The target is a ferritin-like domain-containing protein from Sphingobacteriaceae, possibly a single domain of it: MVNVIHSNVSKEKTLNKEDLRSKSLVESIQLVYDAERQWLTVLPILQLAVGNEDLLELLIKFQKVGKDHLHRLESCFEALGVEILSADNKDMEVLIEECYDIIDVTPRFSFIRDAGLIVGMQQAQQYQVTAYTSLLAQALELDEQKVINLIKIIIHHKQQEEEQLAMADTGTMLDEIT

The starting design is a minibinder of 69 residues: MYLKRLIRRLLRKYKNFDGDSTFIIRVLEEARDLVDQNDDESFHSRLLRILIRIVRRFFRRQRKRSRRR

A model of the two together, with the target as the first chain:
């Protein structure tokens, strides 16, 4: 005699607030999805532009890992039961344009180009880590366990990549340039 | 004109610096050569922005790695 207790009123209040949070989570995933697509688009260009062979090898590894991240984000959309869509990530677009600008004003195989591109790539990856960290907080708030697990993996790899770029210190690169 | 003076001033400073300045000196020497080859003010402005970002990163790393003497 209490089946009315499961009424639409309680679900409607919960869905309105959680519906807004769910839409925000999906939008955040769409933004990092576009950021990863932009990153994967620029990586082959950076590979052709850098002069240091150790930096080139690192960028090839970043490309492989980035493809895995796209698949993880597609799994996030699937877990949420929503269409895979990207949203224009203008913050990432600006960071990628700064990398193109470095290439445009510096000579091929120059030390100053590699130094500038390391800074540009670090800034792009720091943005991504920040965006993924904010996304993780949203997923935790909604208790979206599959999204939480997938995003934690992405953050871990992005932090490793950031550390690897930091260890590609341009001072060390002086010993590697012939 | 401003960028040429800035680069020369920084080169004098870091060539007399007591720490490891090989990286920043190499960057500044390459920037000087680029400025000497191209007088375009738009190019100088773009190169200055890039140089500032590289130098700021170098200072952050030097402060973290500096000896305590």
């Amino acid at each position: 005699m209490v089946n009315v207790i499961h009424s639409n009123v309680s679900k409607e209040k919960t869905l309105n607030k959680e519906d807004l949070r769910s839409k925000s989570l999906v939008e955040s995933i769409q933004l990092v999805y576009d950021a990863e697509r932009q990153w994967l688009t620029v990586l082959p260009i950076l590979q052709l532009a850098v002069g240091n062979e150790d930096l080139l090898e690192l960028l090839i590894k970043f490309q492989k890992v980035g493809k895995d991240h796209l698949h993880r984000l597609e799994s996030c959309f699937e877990a949420l039961g929503v269409e895979i869509l990207s949203a224009d990530n203008k913050d990432m677009e600006v960071l990628i344009e700064e990398c193109y600008d470095i290439i445009d004003v510096t000579p091929r195989f120059s030390f100053i180009r590699d130094a500038g591109l390391i800074v540009g790539m670090q800034q792009a990856q720091q943005y991504q880590v920040t965006a993924y960290t904010s996304l993780l907080a949203q997923a935790l708030e909604l208790d979206e366990q599959k999204v939480i697990n997938l995003i934690k993996i992405i953050i871990h790899h992005k932090q490793q990549e950031e550390e690897q770029l930091a260890m590609a210190d341009t001072g060390t690169m002086l010993d590697e340039i012939t | 004109m401003y960028l040429k003076r800035l680069i020369r001033r920084l080169l004098r400073k870091y060539k007399n610096f007591d720490g490891d300045s090989t990286f920043i000196i190499r960057v500044l020497e390459e920037a000087r050569d680029l400025v000497d080859q191209n007088d375009d003010e738009s190019f100088h402005s773009r190169l200055l922005r890039i140089l500032i970002r590289i130098v700021r990163r170098f200072f952050r790393r030097q402060r973290k790695r500096s000896r305590r003497r």

The site is mostly helical. The target presents a nonpolar patch made of Ile102, Val105, Pro107, Phe111, Ile112, Ala115, Gly116 and Val119, bordered by the acids Glu98, Asp101, Asp104 and Asp169. The binder's second helix lies against the target's Phe111 and Ile112, while its third helix crosses the patch and extends arginines toward the acids.

All structures and outcomes here come from computation, and no affinity has been measured. Each variant changes binder residues in the incumbent, the best design so far, and is compared with it.

The first variant has tyrosine in place of Arg26, asparagine in place of Arg49 and valine in place of Ile54. Predicted affinity is much lower. Tyr26 still rests on the target's Phe111 and adds Ile177, but Asn49 gives up a salt bridge to Asp101, and the smaller Val54 keeps Ala115 while losing Gly116. Either loss could outweigh the added contact.

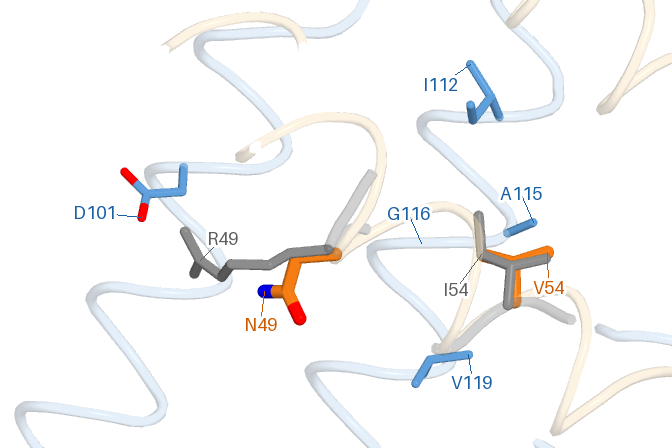
Valine in place of Ile54 and asparagine in place of Arg49, with old side chains gray, new ones orange and target residues, including Asp101, Ala115 and Gly116, blue. Here and below, any dashes link polar atoms that lie close in one sampled model; the description keeps to bonds found in a majority of the models.

Phenylalanine in place of Leu34, with glutamine in place of both Arg46 and Arg49, brings a large predicted loss. In the incumbent, Leu34 meets the target's Pro107, both arginines pair with Asp101, and Arg46 also reaches Asp104. The variant cannot be placed reliably, but neutral glutamines could not preserve those salt bridges.

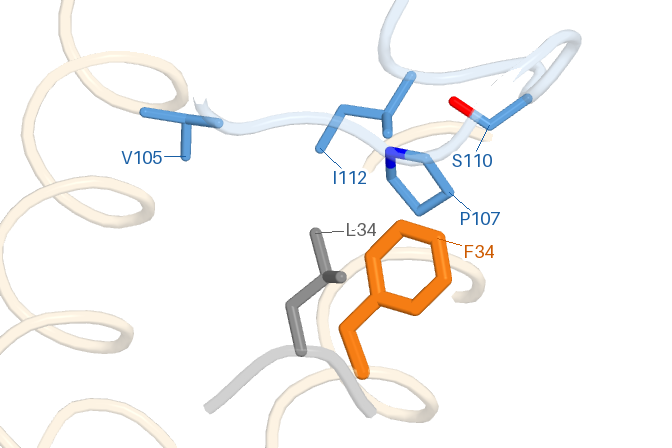
Phenylalanine in place of Leu34, near target Val105, Pro107 and Ile112.

Leucine in place of both Phe23 and Arg26, with tyrosine in place of Arg46, is predicted to diminish binding sharply. No dependable model of the complex emerges. The changes alter two side chains that cover the target's Phe111 and remove a charge facing Asp101 and Asp104, so the damage may arise at either place.

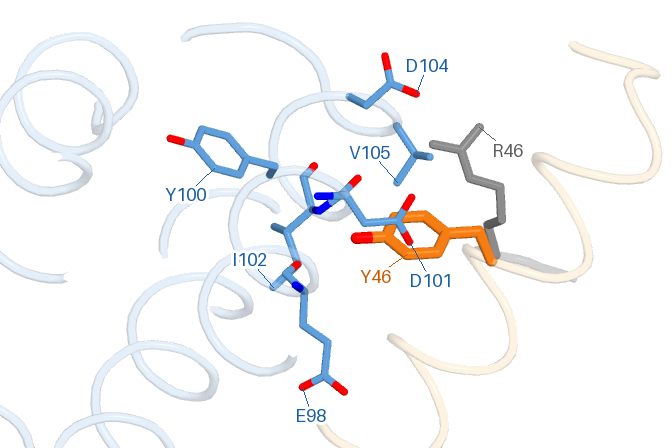
Tyrosine in place of Arg46, overlaid on the incumbent's pose near target Asp101, Asp104 and Val105.

With glutamine in place of Arg26, leucine in place of Arg46 and tyrosine in place of Leu47, predicted affinity is far lower. The binding geometry is uncertain. Leucine might imitate the contact of Arg46 with the target's Val105, but not its ion pairs, and tyrosine adds bulk where Leu47 only grazes the target's Ile112.

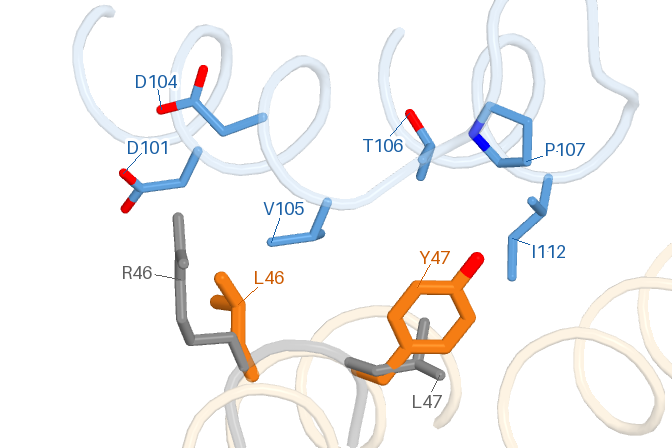
Leucine in place of Arg46 and tyrosine in place of Leu47, near target Asp101, Asp104 and Ile112.

Leucine in place of Ile54 and glutamine in place of Arg61 leave predicted affinity about level, and the incumbent stays. Leu54 touches the target's Ala115 but no longer Gly116. Gln61 surrenders a salt bridge to Asp169 and a hydrogen bond to the Ala166 backbone. The contacts do not explain why these losses cost so little.

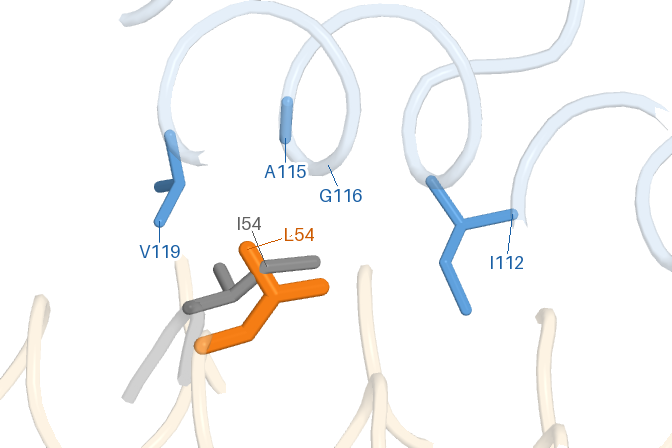
Leucine in place of Ile54, near target Ala115 and Gly116.

Leucine in place of Arg61 and methionine in place of Arg65 make no appreciable difference to predicted binding. Position 65 has no lasting target contact in either form. Leu61 loses the arginine's polar bonds, but the binder's Arg57 gains hydrogen bonds to the target backbone at Leu165 and Ala166, which may compensate.

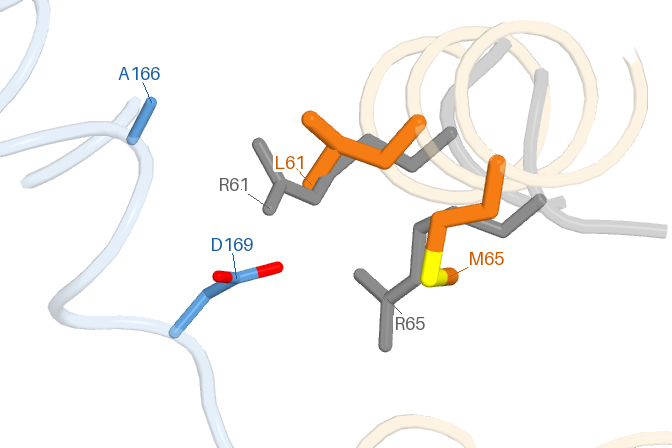
Leucine in place of Arg61 and methionine in place of Arg65, with target Ala166 and Asp169.

Asparagine in place of Phe23 and glutamine in place of Arg61 give a predicted gain, and this variant becomes the incumbent. Asn23 keeps contact with the target's Phe111 but leaves Ala115. Gln61 merely brushes the target's Asp169, against which the binder's Arg57 now settles. Gln61 brought no gain in its earlier pairing, which hints at a role for Asn23, but neither change is tested alone.

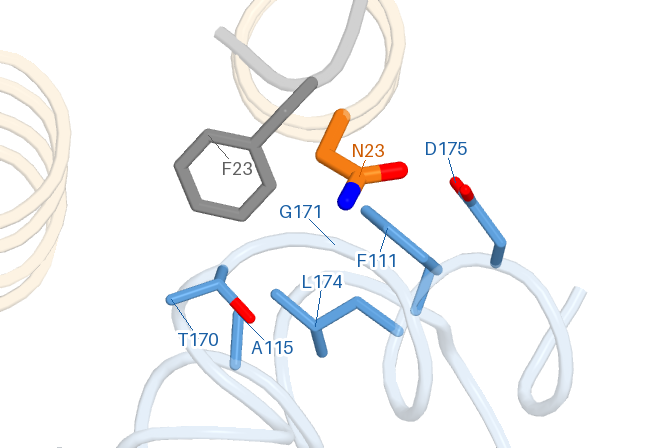
Asparagine in place of Phe23, near target Phe111, Ala115 and Leu174.

Alanine in place of both Thr22 and Leu34 makes predicted affinity much lower. Position 22 has no persistent target contact in the incumbent or the variant, whereas shortening Leu34 removes its contact with the target's Pro107. Lost nonpolar packing against the proline ring is the likelier cause.

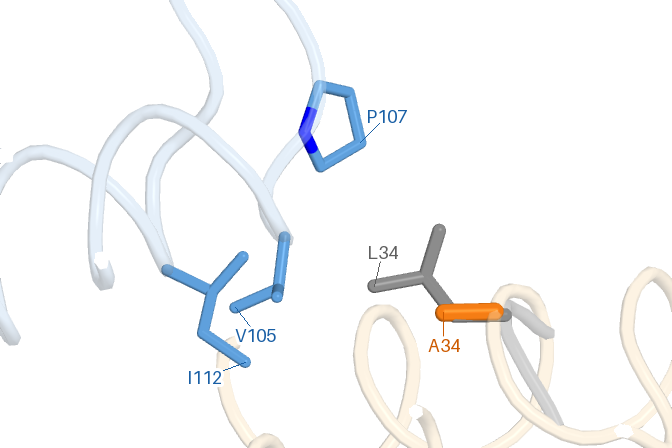
Alanine in place of Leu34, near target Val105, Pro107 and Ile112.

The next variant carries proline in place of Asp39, lysine in place of Arg57 and methionine in place of Phe58. Predicted affinity is essentially unchanged, and the changes are not kept. Arg57 engages the target's Ile118, Val119, Gln122, Leu165 and Asp169, of which lysine retains only Val119. A new contact between Met58 and the target's Phe111 may offset this, while Pro39 sits in a loop outside the interface.

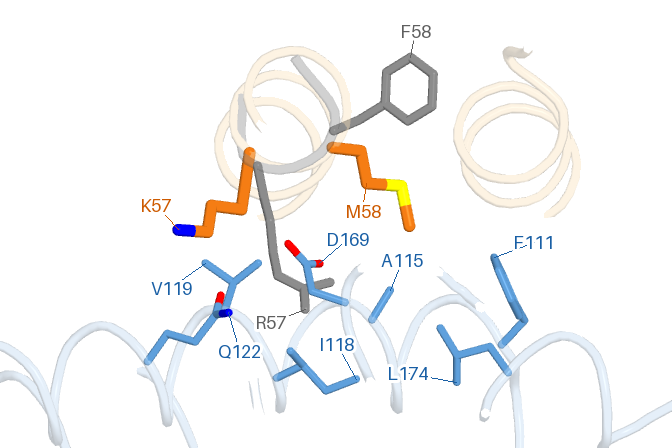
Lysine in place of Arg57 and methionine in place of Phe58, near target Phe111, Val119 and Asp169.

Glutamine in place of Arg32, arginine in place of Asp39 and leucine in place of Ile54 produce a large predicted loss. Only position 54 has a stable target contact, and leucine again keeps Ala115 while losing Gly116. Isoleucine may fit this shallow surface better, but leucine was tolerated in an earlier combination, so the other changes may contribute indirectly.

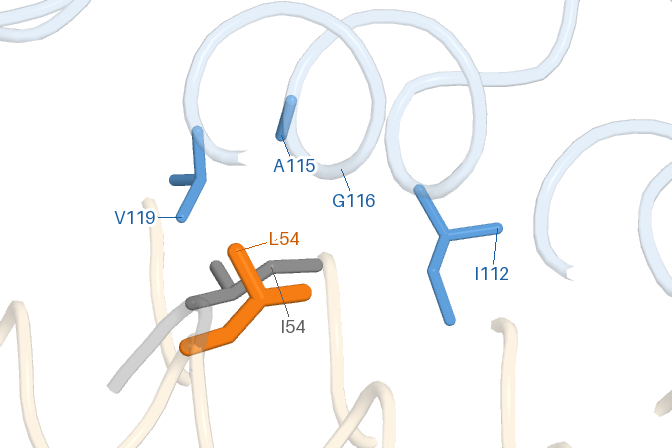
Leucine in place of Ile54, with target Ile112, Ala115, Gly116 and Val119.

Proline in place of Ala31, leucine in place of Phe43 and glutamate in place of Arg65 are predicted to diminish binding greatly. The complex has no trustworthy arrangement. Proline lacks a backbone amide hydrogen and could distort the second helix beside the target's Ile112. The variant also removes an aromatic ring from contact with the target's Val105 and reverses a charge near its Thr170.

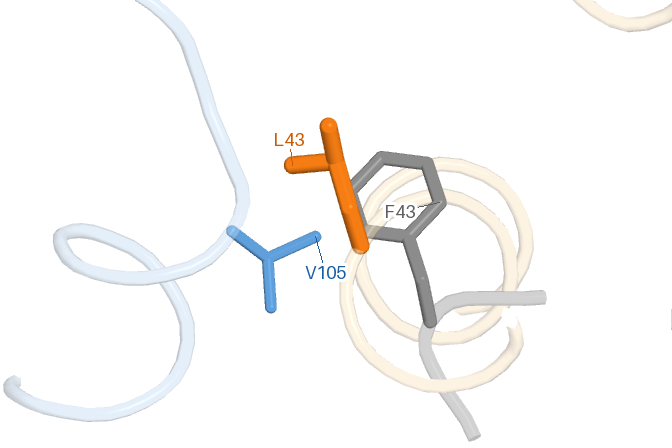
Leucine in place of Phe43, overlaid on the incumbent's pose beside target Val105.

With leucine in place of Arg26, tyrosine in place of Arg46 and histidine in place of Arg53, predicted affinity is far lower. The new contacts cannot be assigned with confidence. In the incumbent, Arg53 pairs with the target's Glu98 and hydrogen bonds to Gln123. Removing it along with Arg46 plausibly leaves much of the acidic border without partners.

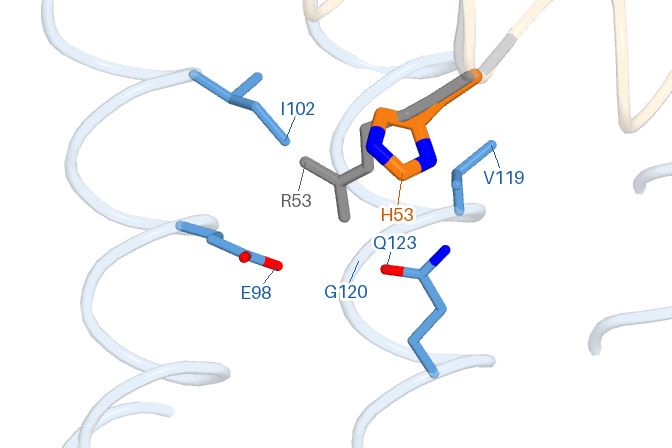
Histidine in place of Arg53, overlaid on the incumbent's pose near target Glu98, Val119 and Gln123.

Alanine in place of both Leu34 and Val35, with glycine in place of Ser42, leads to a steep predicted loss. Ala34 leaves the target's Pro107 and only skims Val105, and the binder's Arg57 loses its contact with Val119. Positions 35 and 42 lie outside the interface, though smaller residues there could loosen the binder's fold, glycine being a poor helix former.

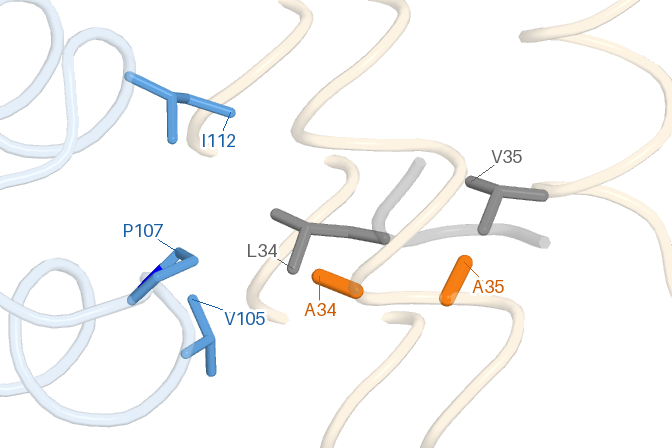
Alanine in place of Leu34 and Val35, with target Val105, Pro107 and Ile112.

Leucine in place of both Ile50 and Ile54 leaves predicted affinity much lower. Leu50 keeps the target's Ile102 but trades Val105 for Ile112, Leu54 loses Gly116, and the binder's Arg46 loses its salt bridge to Asp101. Leucine and isoleucine are isomers, so the result suggests that shape matters here as well as hydrophobicity.

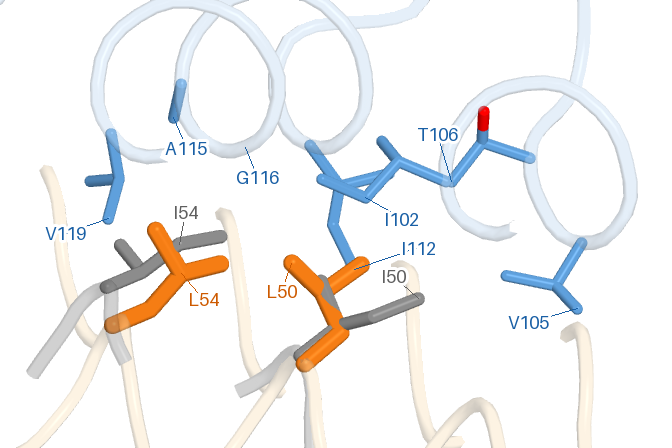
Leucine in place of Ile50 and Ile54, near target Ile102, Val105, Ile112 and Gly116.

Arginine in place of Ser45, lysine in place of Arg57 and glutamate in place of Phe59 are predicted to boost binding, and all three pass into the new incumbent. Lys57 makes fewer contacts than arginine but preserves packing against the target's Val119 and the salt bridge to Asp169. Positions 45 and 59 have no regular target partner before or after. The contacts do not account for the gain, which might instead reflect an effect on the binder's own helix.

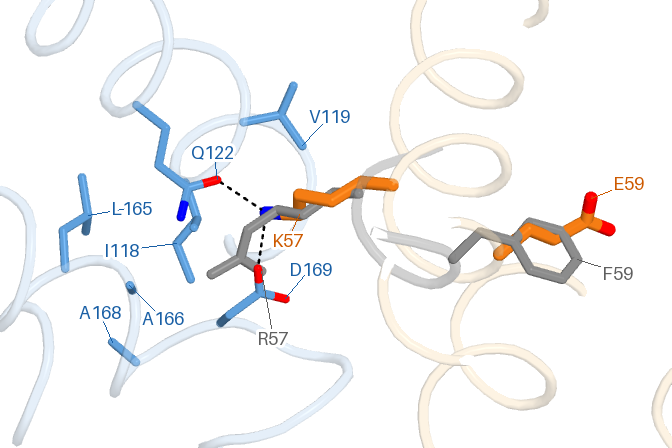
Lysine in place of Arg57 and glutamate in place of Phe59, with target Val119, Gln122 and Asp169.

Alanine in place of both Leu34 and Arg65 gives a predicted loss. Position 65 is out of contact either way, while Ala34 again fails to reach the target's Pro107. Every variant containing Ala34 fares worse despite different accompanying changes, which strengthens the inference that this packing matters.

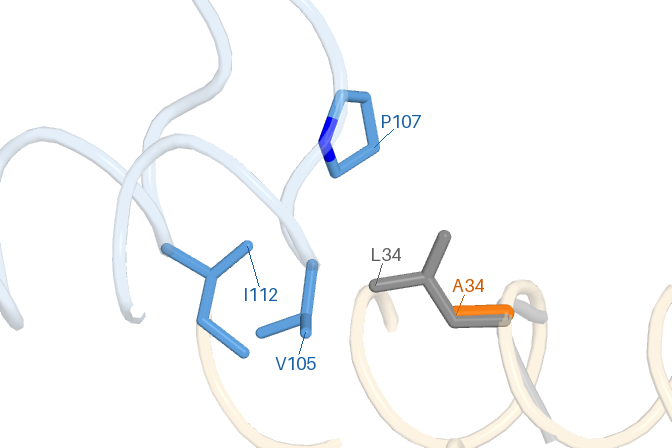
Alanine in place of Leu34, with target Val105, Pro107 and Ile112.

With leucine in place of Ile50 and methionine in place of Phe58, predicted affinity holds steady and the incumbent remains. Leu50 meets the target's Ile102 as the isoleucine does, and Met58 makes only glancing contact with Ala115. The earlier loss with two leucines may therefore owe more to position 54, or to the combination.

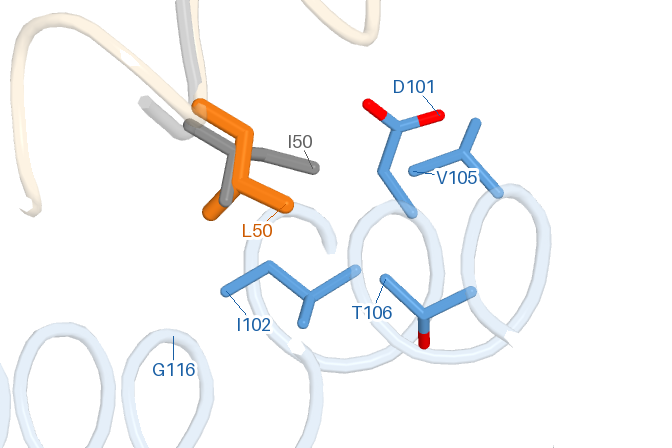
Leucine in place of Ile50, near target Ile102 and Val105.

Aspartate in place of Glu30 and histidine in place of Arg53 are predicted to diminish binding. Asp30 preserves the hydrogen bonds to the target backbone at Phe111 and Ile112, but the shorter side chain no longer packs against Phe111. His53, short and mostly neutral, scarcely reaches the target's Glu98, Val119 and Gln123, so the salt bridge and hydrogen bond disappear. Either change could be responsible.

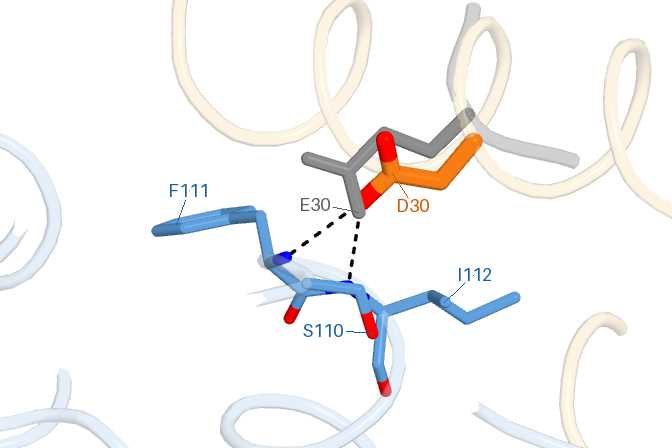
Aspartate in place of Glu30, near target Ser110, Phe111 and Ile112.

The best design overall carries Asn23, Arg45, Lys57, Glu59 and Gln61, with a confidently modelled interface and higher predicted affinity than the start: MYLKRLIRRLLRKYKNFDGDSTNIIRVLEEARDLVDQNDDESFHRRLLRILIRIVRKFERQQRKRSRRR

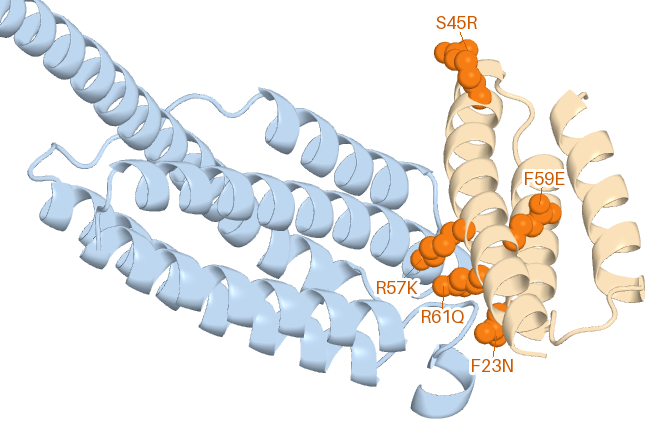
The whole final complex, with the target pale blue, the binder pale orange and side chains that differ from the start as orange spheres.

The predictions favor a binder that covers the nonpolar patch closely and meets its acidic border with long, positive side chains. On the binder's second helix, this means leucine at 34 for the target's Pro107, Arg26 and Val27 against Phe111, and glutamate at 30 for the backbone of Phe111 and Ile112. On the third helix, the binder's Phe43, Ile50 and Ile54 cover the target's Val105, Ile102 and the Ala115 and Gly116 surface, respectively. Arginines at 46, 49 and 53 pair with the target's Asp101, Asp104 and Glu98, and lysine or arginine at 57 spans Val119 and Asp169. Neutral amides serve at binder positions 23 and 61, with Gln61 hydrogen bonding to Asp169 in the final model.

Because the changes come in groups, each preference is an inference. The predictions argue against shrinking Leu34, removing the charges at 46, 49 or 53, and putting proline or glycine within the contacting helices. They also counsel caution in replacing Ile54, even with a close relative.